Design review of a minibinder for a Thermofilum pendens acetyltransferase

A tryptophan on one of the target's strands, close in the chain to an isoleucine and a leucine, stands out in this site on the ribosomal-protein-alanine N-acetyltransferase of Thermofilum pendens. The binder was an 86-residue miniprotein that met the site with an N-terminal loop and its first helix. All structures and binding outcomes here came from computer prediction, not measurement.

Target sequence: MCSGALVLVKLRNFEPKDLLELMRIELSSFPTDTFDEHIFFQLYESCRDLFLVAEAEGKIVGYSVTCIEWEGDTLMGHVHSIAVDPALRRRGVGRALMEETFRRLRSLGVSEVKLEVSVNNEAGLRFWQSLGFEPVGIKKEYYADGSDALVMRMKL

Starting binder: MSSSSSSSVRSPKGYDLYDPDNPLKFEMGRALYRFLVLRVKARKLIKAGLANSESFKEAIRRMRALKREMRVLEKEYEKVMKEKNK

Predicted structure:
Amino acid sequence: MCSGALVLVKLRNFEPKDLLELMRIELSSFPTDTFDEHIFFQLYESCRDLFLVAEAEGKIVGYSVTCIEWEGDTLMGHVHSIAVDPALRRRGVGRALMEETFRRLRSLGVSEVKLEVSVNNEAGLRFWQSLGFEPVGIKKEYYADGSDALVMRMKL
Amino acid sequence: MSSSSSSSVRSPKGYDLYDPDNPLKFEMGRALYRFLVLRVKARKLIKAGLANSESFKEAIRRMRALKREMRVLEKEYEKVMKEKNK
């Protein structure tokens, strides 16, 4: 147990009134690929209780959004975005967001979850592997900068 | 001490909201999510012995409506994707 390495956060559903505060994290995390207000509202409408925010001391310090889709005959969770305030990274916020997401996906009968991560994002790869994701493929030149994506999956 | 990208992930192809076919994909996803929520509610009502309740009957009616909606949206989506892939 690393009590000094973890921060206590409260997880809750995203609500439209959160948008302005969430945009601060979005801009710092994805400065060249920023989701705008329109995108976040559409994700809210499609993903509802799978769009989570993490709060610490009354401030939003991270978020994640996952949607559900069919992949063949499989109900598949698809992590579309996760971002954590840089000052609070490696303090358990990302793990907390994802573990609650997995719990909610299981409660909806979803059996598997997938995501894409840049092959150059070594810290992200370690994070996803620590949660039980395994690489299953590569999408060539997936990102705007020309980098490949590693496709990762985990059974729930 | 890590780069700004350590735990961040973005799926640009999964949710390109400016693509003309994204509105249909959004509607399909929304209908699917709502259906699954109602399915959980219906199962809880059965377990509680409330399968004859108005709440259960309403959940079933809404689930059927959402299933029909998803079929219509799937056909529309397939048509749009065929036109784009020509």
């Amino acid at each position: 147990m690393c009590s000094g390495a973890l921060v206590l956060v409260k997880l809750r559903n995203f609500e439209p009134k959160d948008l302005l505060e969430l945009m601060r994290i979005e801009l710092s995390s994805f400065p060249t690929d920023t989701f705008d207000e329109h995108i976040f509202f559409q994700l809210y409408e499609s993903c509802r209780d799978l769009f989570l925010v993490a709060e610490a001391e009354g401030k939003i310090v991270g978020y994640s959004v996952t949607c559900i889709e069919w992949e063949g005959d499989t109900l598949m969770g698809h992590v579309h975005s996760i971002a954590v305030d840089p000052a609070l990274r490696r303090r358990g916020v990302g793990r907390a967001l994802m573990e609650e997401t997995f719990r909610r996906l299981r409660s909806l009968g979803v059996s598997e979850v997938k995501l894409e991560v840049s092959v150059n994002n070594e810290a992200g790869l370690r994070f996803w592997q620590s949660l039980g994701f395994e690489p299953v493929g590569i999408k060539k030149e997936y990102y705007a900068d020309g980098s490949d994506a590693l496709v990762m999956r985990m059974k729930l | 001490m890590s780069s700004s990208s350590s735990s961040s992930v973005r799926s640009p192809k999964g949710y390109d909201l400016y693509d003309p076919d994204n509105p249909l994909k959004f509607e399909m996803g929304r209908a699917l999510y709502r259906f699954l929520v109602l399915r959980v509610k219906a199962r809880k009502l059965i377990k509680a012995g409330l399968a004859n309740s108005e709440s259960f009957k309403e959940a079933i009616r809404r689930m059927r409506a959402l299933k029909r909606e998803m079929r219509v949206l799937e056909k529309e989506y397939e048509k749009v994707m065929k036109e784009k892939n020509k």

Each trial was compared with the working design, the best one up to that point. Mutated residues are the binder's, and the partners they touched are the target's.

Trial 1 was p.Ser7Ala+p.Leu32Phe. Ser7 grazed Ile82, Val84 and Trp128, while Leu32 rested on Ile68, Glu69, Trp70 and Leu75. The predicted effect on binding was strongly unfavorable. No reliable pose emerged. A rigid ring may have been too bulky for the leucine's place, though the mutations were not separated.

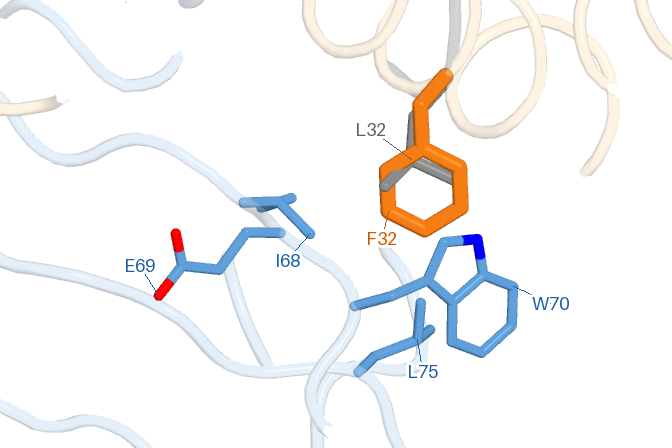
Close-up of p.Leu32Phe by target Ile68, Glu69, Trp70 and Leu75, with the old side chain gray, the new one orange and target residues blue. Throughout, dashed lines are the polar contacts of just the one model drawn; the text follows the consensus of the predictions, so the two can differ.

Trial 2 was p.Val9Thr+p.Val37Tyr. Val9 lay against Ser81, Ile82 and Trp128, and Val37 brushed Leu108. For this pair, predicted binding was lower. Thr9 added hydrogen bonds to the backbones of Ile82 and Glu116, Tyr37 still only brushed Leu108, and binder Tyr33 lost its bond to the Asp49 backbone. Burying a hydroxyl may have cost more than the new bonds repaid.

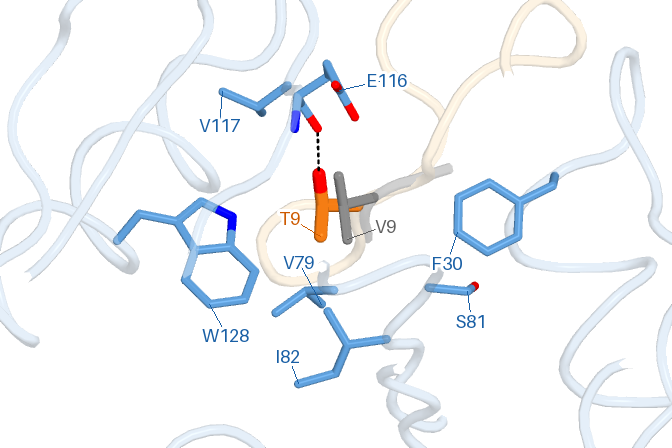
Close-up of p.Val9Thr by target Ser81, Ile82, Glu116 and Trp128.

Trial 3 was p.Ser7Thr+p.Arg10Tyr+p.Leu17Asn+p.Phe26Leu. Arg10 formed a salt bridge with Glu26, lay on Phe30 and Phe35, and hydrogen-bonded to Asp33, Tyr63 and Ser81. Phe26 rested on Gln42 and Ser46, while Ser7 and Leu17 made only glancing contact. There was reason to expect weaker binding. The pose shifted, Tyr10 moved to Ile82 and Arg89, Leu26 packed only on Gln42, and Asn17 had no stable partner. Losing the arginine's charge and bonds was a plausible cause.

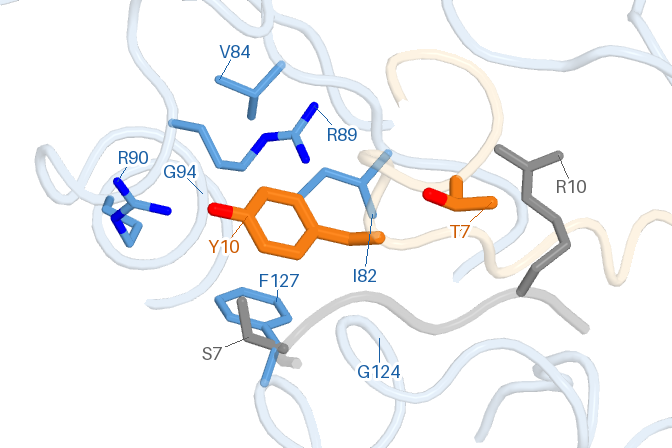
Close-up of p.Arg10Tyr and p.Ser7Thr by target Ile82, Val84 and Arg89, with the old binder laid onto the new pose.

Trial 4 was p.Ser8Asn+p.Val37Gly. Ser8 sat on Phe30 and bonded through its backbone to Asn121, and Val37 skimmed Leu108. The computed verdict on binding was strongly unfavorable. The binder could not be placed with confidence. Asparagine may have crowded the loop, or glycine may have loosened the helix.

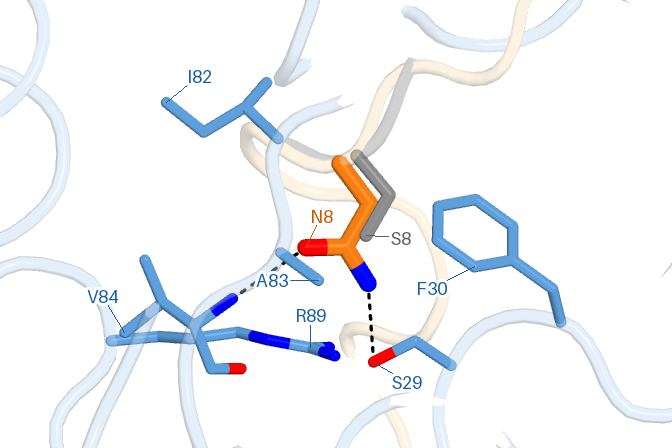
Close-up of p.Ser8Asn by target Ser29, Phe30 and Ile82.

Trial 5 was p.Arg10Gln+p.Phe26Met+p.Leu32Met+p.Tyr33Phe. Arg10 paired with Glu26, Phe26 lay on Gln42 and Ser46, and Leu32 sat by Trp70. Tyr33 packed against Arg48, Leu50 and Leu108 and hydrogen-bonded to Asp49. For this set, predicted binding was far lower. No dependable pose remained, perhaps because a charge, a hydroxyl and two fitted hydrophobic shapes went at once.

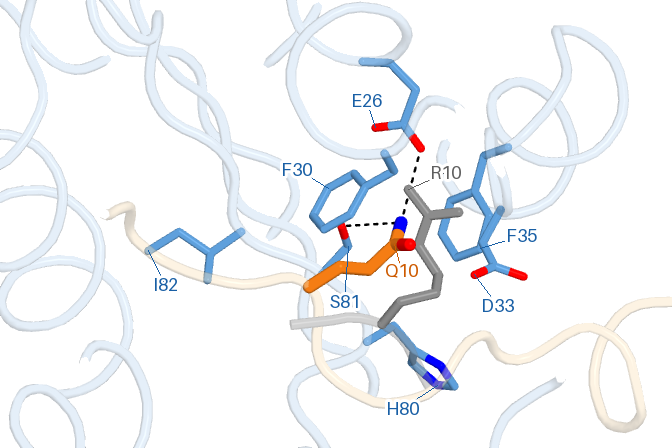
Close-up of p.Arg10Gln by target Glu26, Phe30, Asp33 and Phe35.

Trial 6 was p.Ser11Tyr+p.Leu36Phe. Ser11 hydrogen-bonded to His78, His80, Glu116 and Tyr142, and Leu36 leaned on Ile68 and Leu75. Binding was expected to be much weaker. The model gave no trustworthy pose. Either ring might have overfilled a space suited to a smaller side chain.

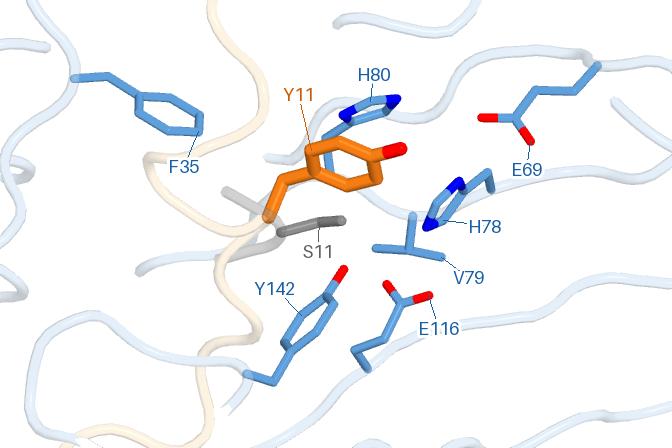
Close-up of p.Ser11Tyr by target His78, His80, Glu116 and Tyr142.

Trial 7 was p.Pro12Lys+p.Gly29Asn. Pro12 lay on Tyr142 and Tyr143, and Gly29 grazed Ser46. The predicted effect on binding was favorable, and this became the working design. Lys12 packed on His78 and His80 and made a backbone bond with His80, while Asn29 lightly reached Cys67, Ile68 and Glu69. Binder Ser8 gained a bond to Ser29, though binder Arg10 lost one to Tyr63. Replacing proline frees a backbone NH, which may have helped, as may removing a helical glycine.

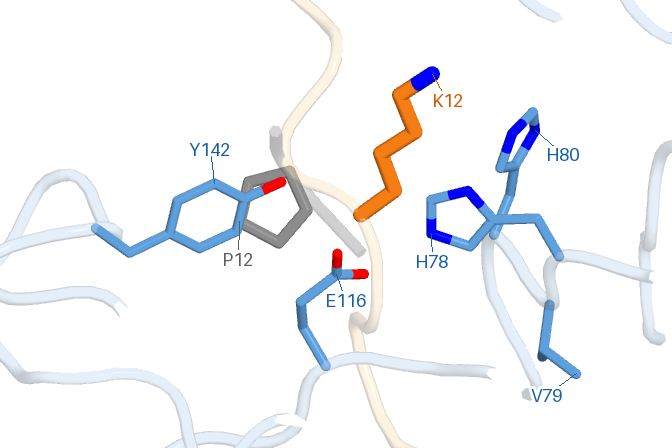
Close-up of p.Pro12Lys by target His78, His80 and Tyr142, with the old binder laid onto the new pose.

Trial 8 was p.Ser8Gly+p.Tyr33Val. Ser8 now bonded to Ser29 and Val84 and touched Phe30 and Ala83, while Tyr33 spanned Arg48, Asp49, Leu50 and Leu108. For these two, modelled binding was lower. Gly8 kept only faint contacts, Val33 packed only on Ile68, and binder Arg30 lost a salt bridge with Glu45. Valine probably lacked the reach to fill the tyrosine's place.

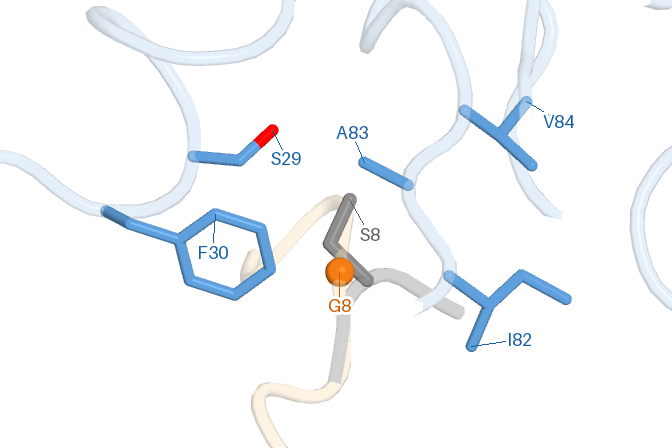
Close-up of p.Ser8Gly by target Ser29, Phe30, Ala83 and Val84.

Trial 9 was p.Ser5Arg+p.Asn29Val+p.Leu32Glu+p.Tyr33Met. Ser5 skimmed Arg89 and Ala123, Asn29 skimmed Ser46 and the Cys67 strand, and Leu32 and Tyr33 filled their patches at Trp70 and Leu50. There was reason to expect much weaker binding. No credible pose resulted. A charge on a largely hydrophobic patch was one suspect, and the lost tyrosine another.

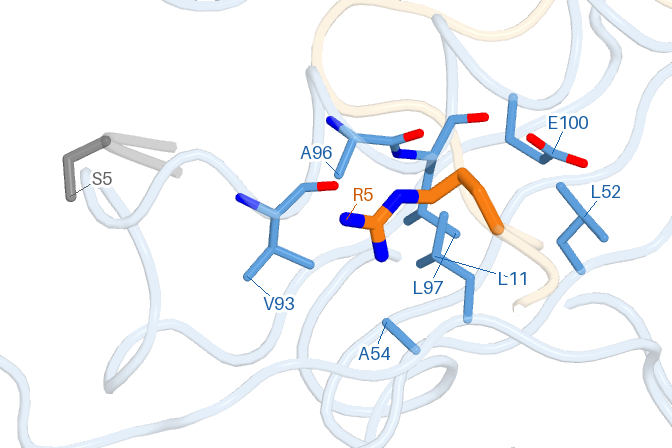
Close-up of p.Ser5Arg by target Val93, Ala96, Leu97 and Glu100, with the variant laid onto the earlier design's pose.

Trial 10 was p.Pro23Gln+p.Glu74Lys. Neither old residue, in the first and second helix respectively, touched the target consistently. The computed call on binding was favorable, and both mutations joined the working design. Gln23 just reached Gln42, Lys74 stayed clear, and binder Tyr33 added packing on Cys47. These small changes did not explain the gain.

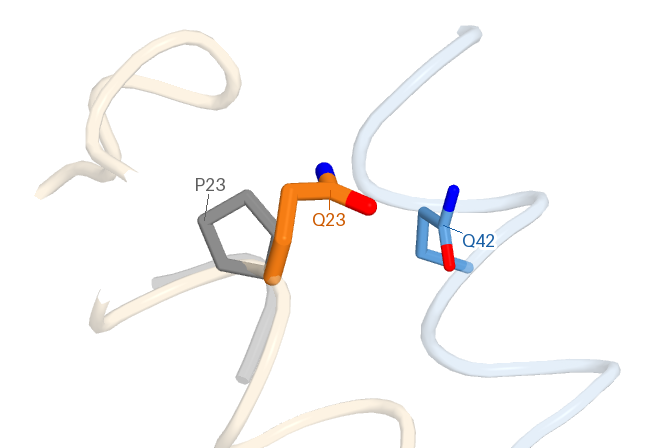
Close-up of p.Pro23Gln by target Gln42.

Trial 11 was p.Ser3Thr+p.Ser5Asp+p.Gly14Glu+p.Leu32Glu. Both serines grazed Ala123, the Gly14 backbone bonded to Asp33, and Leu32 lay on Ile68, Glu69, Trp70 and Leu75. For this set, predicted binding was far lower. Thr3 and Asp5 found no lasting partner, and Glu14 sat near the like charge of Asp33. Glu32 hydrogen-bonded to Trp70 but no longer packed on Ile68 or Glu69. Repulsion and poorer hydrophobic packing probably contributed.

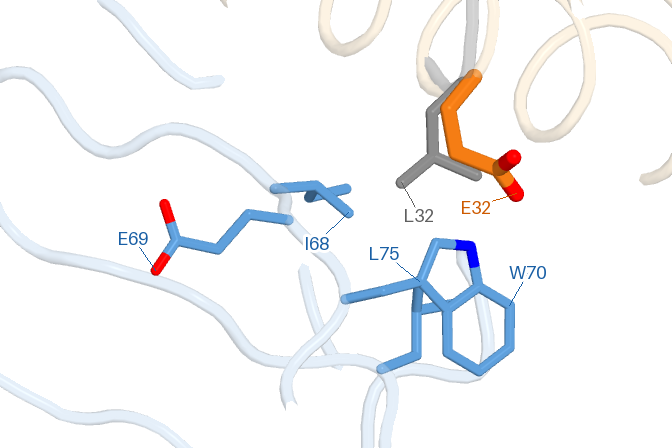
Close-up of p.Leu32Glu by target Ile68, Glu69, Trp70 and Leu75.

Trial 12 was p.Val9Pro+p.Ser11Asn+p.Phe35Tyr+p.Glu69Lys. Val9 lay on Ile82, Val117 and Trp128, and Ser11 bonded to Val79, His80, Glu116 and Tyr143. The other two had no regular contact. Binding was expected to be neither stronger nor weaker, and the set was not kept. In a shifted pose, Pro9 met Ser118, Tyr143 and Asp145, and Asn11 bonded to Tyr142. The loop seemed to have traded one seat for a comparable one.

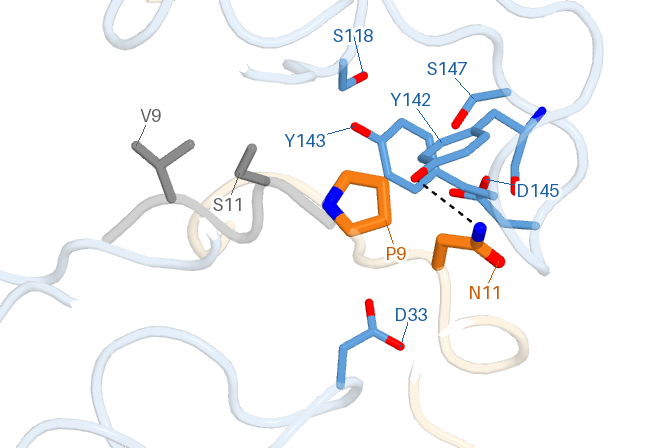
Close-up of p.Val9Pro and p.Ser11Asn by target Tyr142, Tyr143 and Asp145, with the old binder laid onto the new pose.

Trial 13 was p.Ser4Asp+p.Val9Leu+p.Tyr18Asn+p.Arg34Asp. Ser4 brushed Arg90, Val9 lay on Ile82, Val117 and Trp128, and Tyr18 and Arg34 had no stable partners. The predicted effect on binding was favorable, and all four entered the working design. The pose moved, putting Asp4 on Val84 and Leu9 on Tyr143, and Asp34 formed a salt bridge with Arg48. Binder Phe26 and Asn29 gained packing on Ser46 and Cys67, while binder Ser8 lost contacts. Reversing the charge near Arg48 plausibly helped, but it was not tested alone.

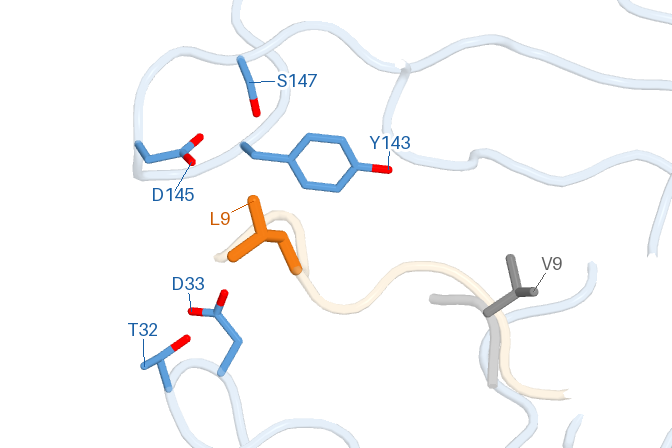
Close-up of p.Val9Leu by target Tyr143 and Asp145, with the old binder laid onto the new pose.

Trial 14 was p.Phe26Val+p.Arg39Tyr. Phe26 covered Gln42, Leu43 and Ser46, and Arg39 skimmed Leu75, Leu108 and Gly109. For this pair, computed binding was lower. Val26 touched Gln42, Glu45 and Ser46 but missed Leu43, and Tyr39 had no steady partner. Binder Asn29 and Tyr33 lost their holds on Cys67 and Asp49, suggesting that the ring had helped seat the helix.

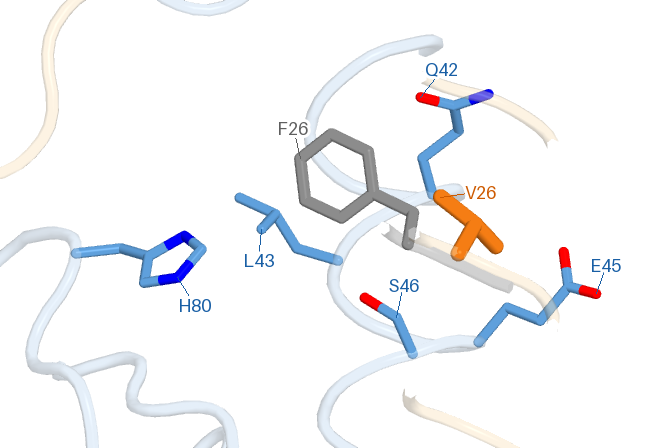
Close-up of p.Phe26Val by target Gln42, Leu43, Glu45 and Ser46.

Trial 15 was p.Ser5Tyr+p.Leu17Val. Ser5 grazed Phe30 and Asn121, and Leu17 rested on His38, Ile39 and Gln42. There was reason to expect about the same binding, so the working design stood. Tyr5 packed among Ile82, Val84, Phe127 and Trp128, and Val17 kept the leucine's partners. Binder Tyr15 let go of Phe35 and His80, which may have cancelled any benefit.

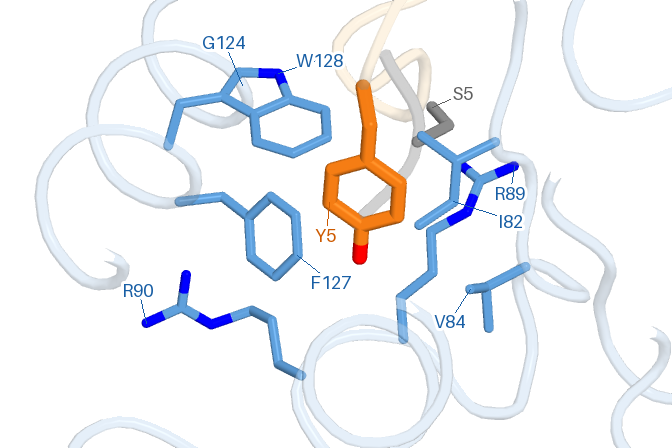
Close-up of p.Ser5Tyr by target Ile82, Val84, Phe127 and Trp128.

Trial 16 was p.Leu9Ile+p.Arg10Lys. Leu9 lay on Tyr143, and Arg10 held Glu26, Phe30, Asp33, Phe35, Tyr63 and Ser81. The modelled effect on binding was unfavorable. The pose shifted, taking Ile9 to Phe127 and Lys10 to Ser29, Phe30 and Asn121, while binder Lys12 took over the Glu26 salt bridge. Charge alone seemed insufficient, since lysine lacks arginine's flat, many-donor tip, though the isoleucine may have shared the blame.

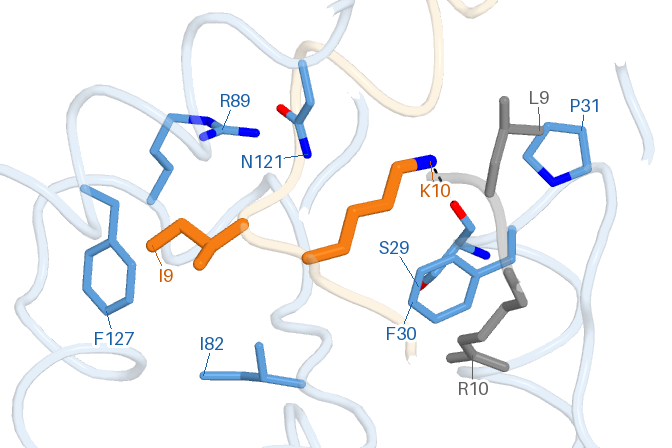
Close-up of p.Arg10Lys and p.Leu9Ile by target Ser29, Phe30, Asn121 and Phe127, with the old binder laid onto the new pose.

The best design overall came from trial 13 and carried the mutations of trials 7, 10 and 13. Its predicted binding was far better than the starting binder's, and its interface was modelled with confidence.

Final binder: MSSDSSSSLRSKKGYDLNDPDNQLKFEMNRALYDFLVLRVKARKLIKAGLANSESFKEAIRRMRALKREMRVLKKEYEKVMKEKNK

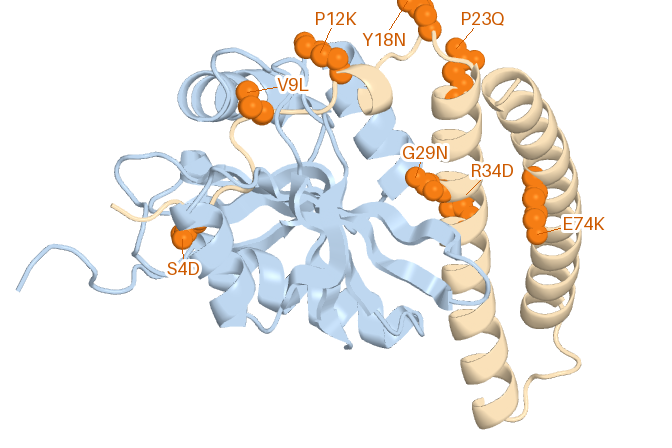
The whole final complex, with the target pale blue, the binder pale orange and side chains that differ from the start as orange spheres.

In the binder's loop, the predictions favored arginine at position 10, paired with target Glu26 and lying on Phe30 and Phe35. They also favored lysine in place of proline at 12 and leucine at 9, with Tyr15 and Leu17 covering target Ile39. On the binder's helix they favored phenylalanine at 26 against target Leu43, asparagine at 29 by Cys67, leucines at 32 and 36 on the Ile68 and Leu75 patch, tyrosine at 33 reaching Asp49 and Leu50, and an acid at 34 facing Arg48.

Mutations always came in groups, so each preference is an inference. Every trial that replaced binder Arg10, Phe26, Leu32 or Tyr33 lowered predicted binding. The predictions also argued against an acid beside target Asp33 or on the Trp70 patch, against threonine or isoleucine at binder position 9, and against rings at 11 and 36 together.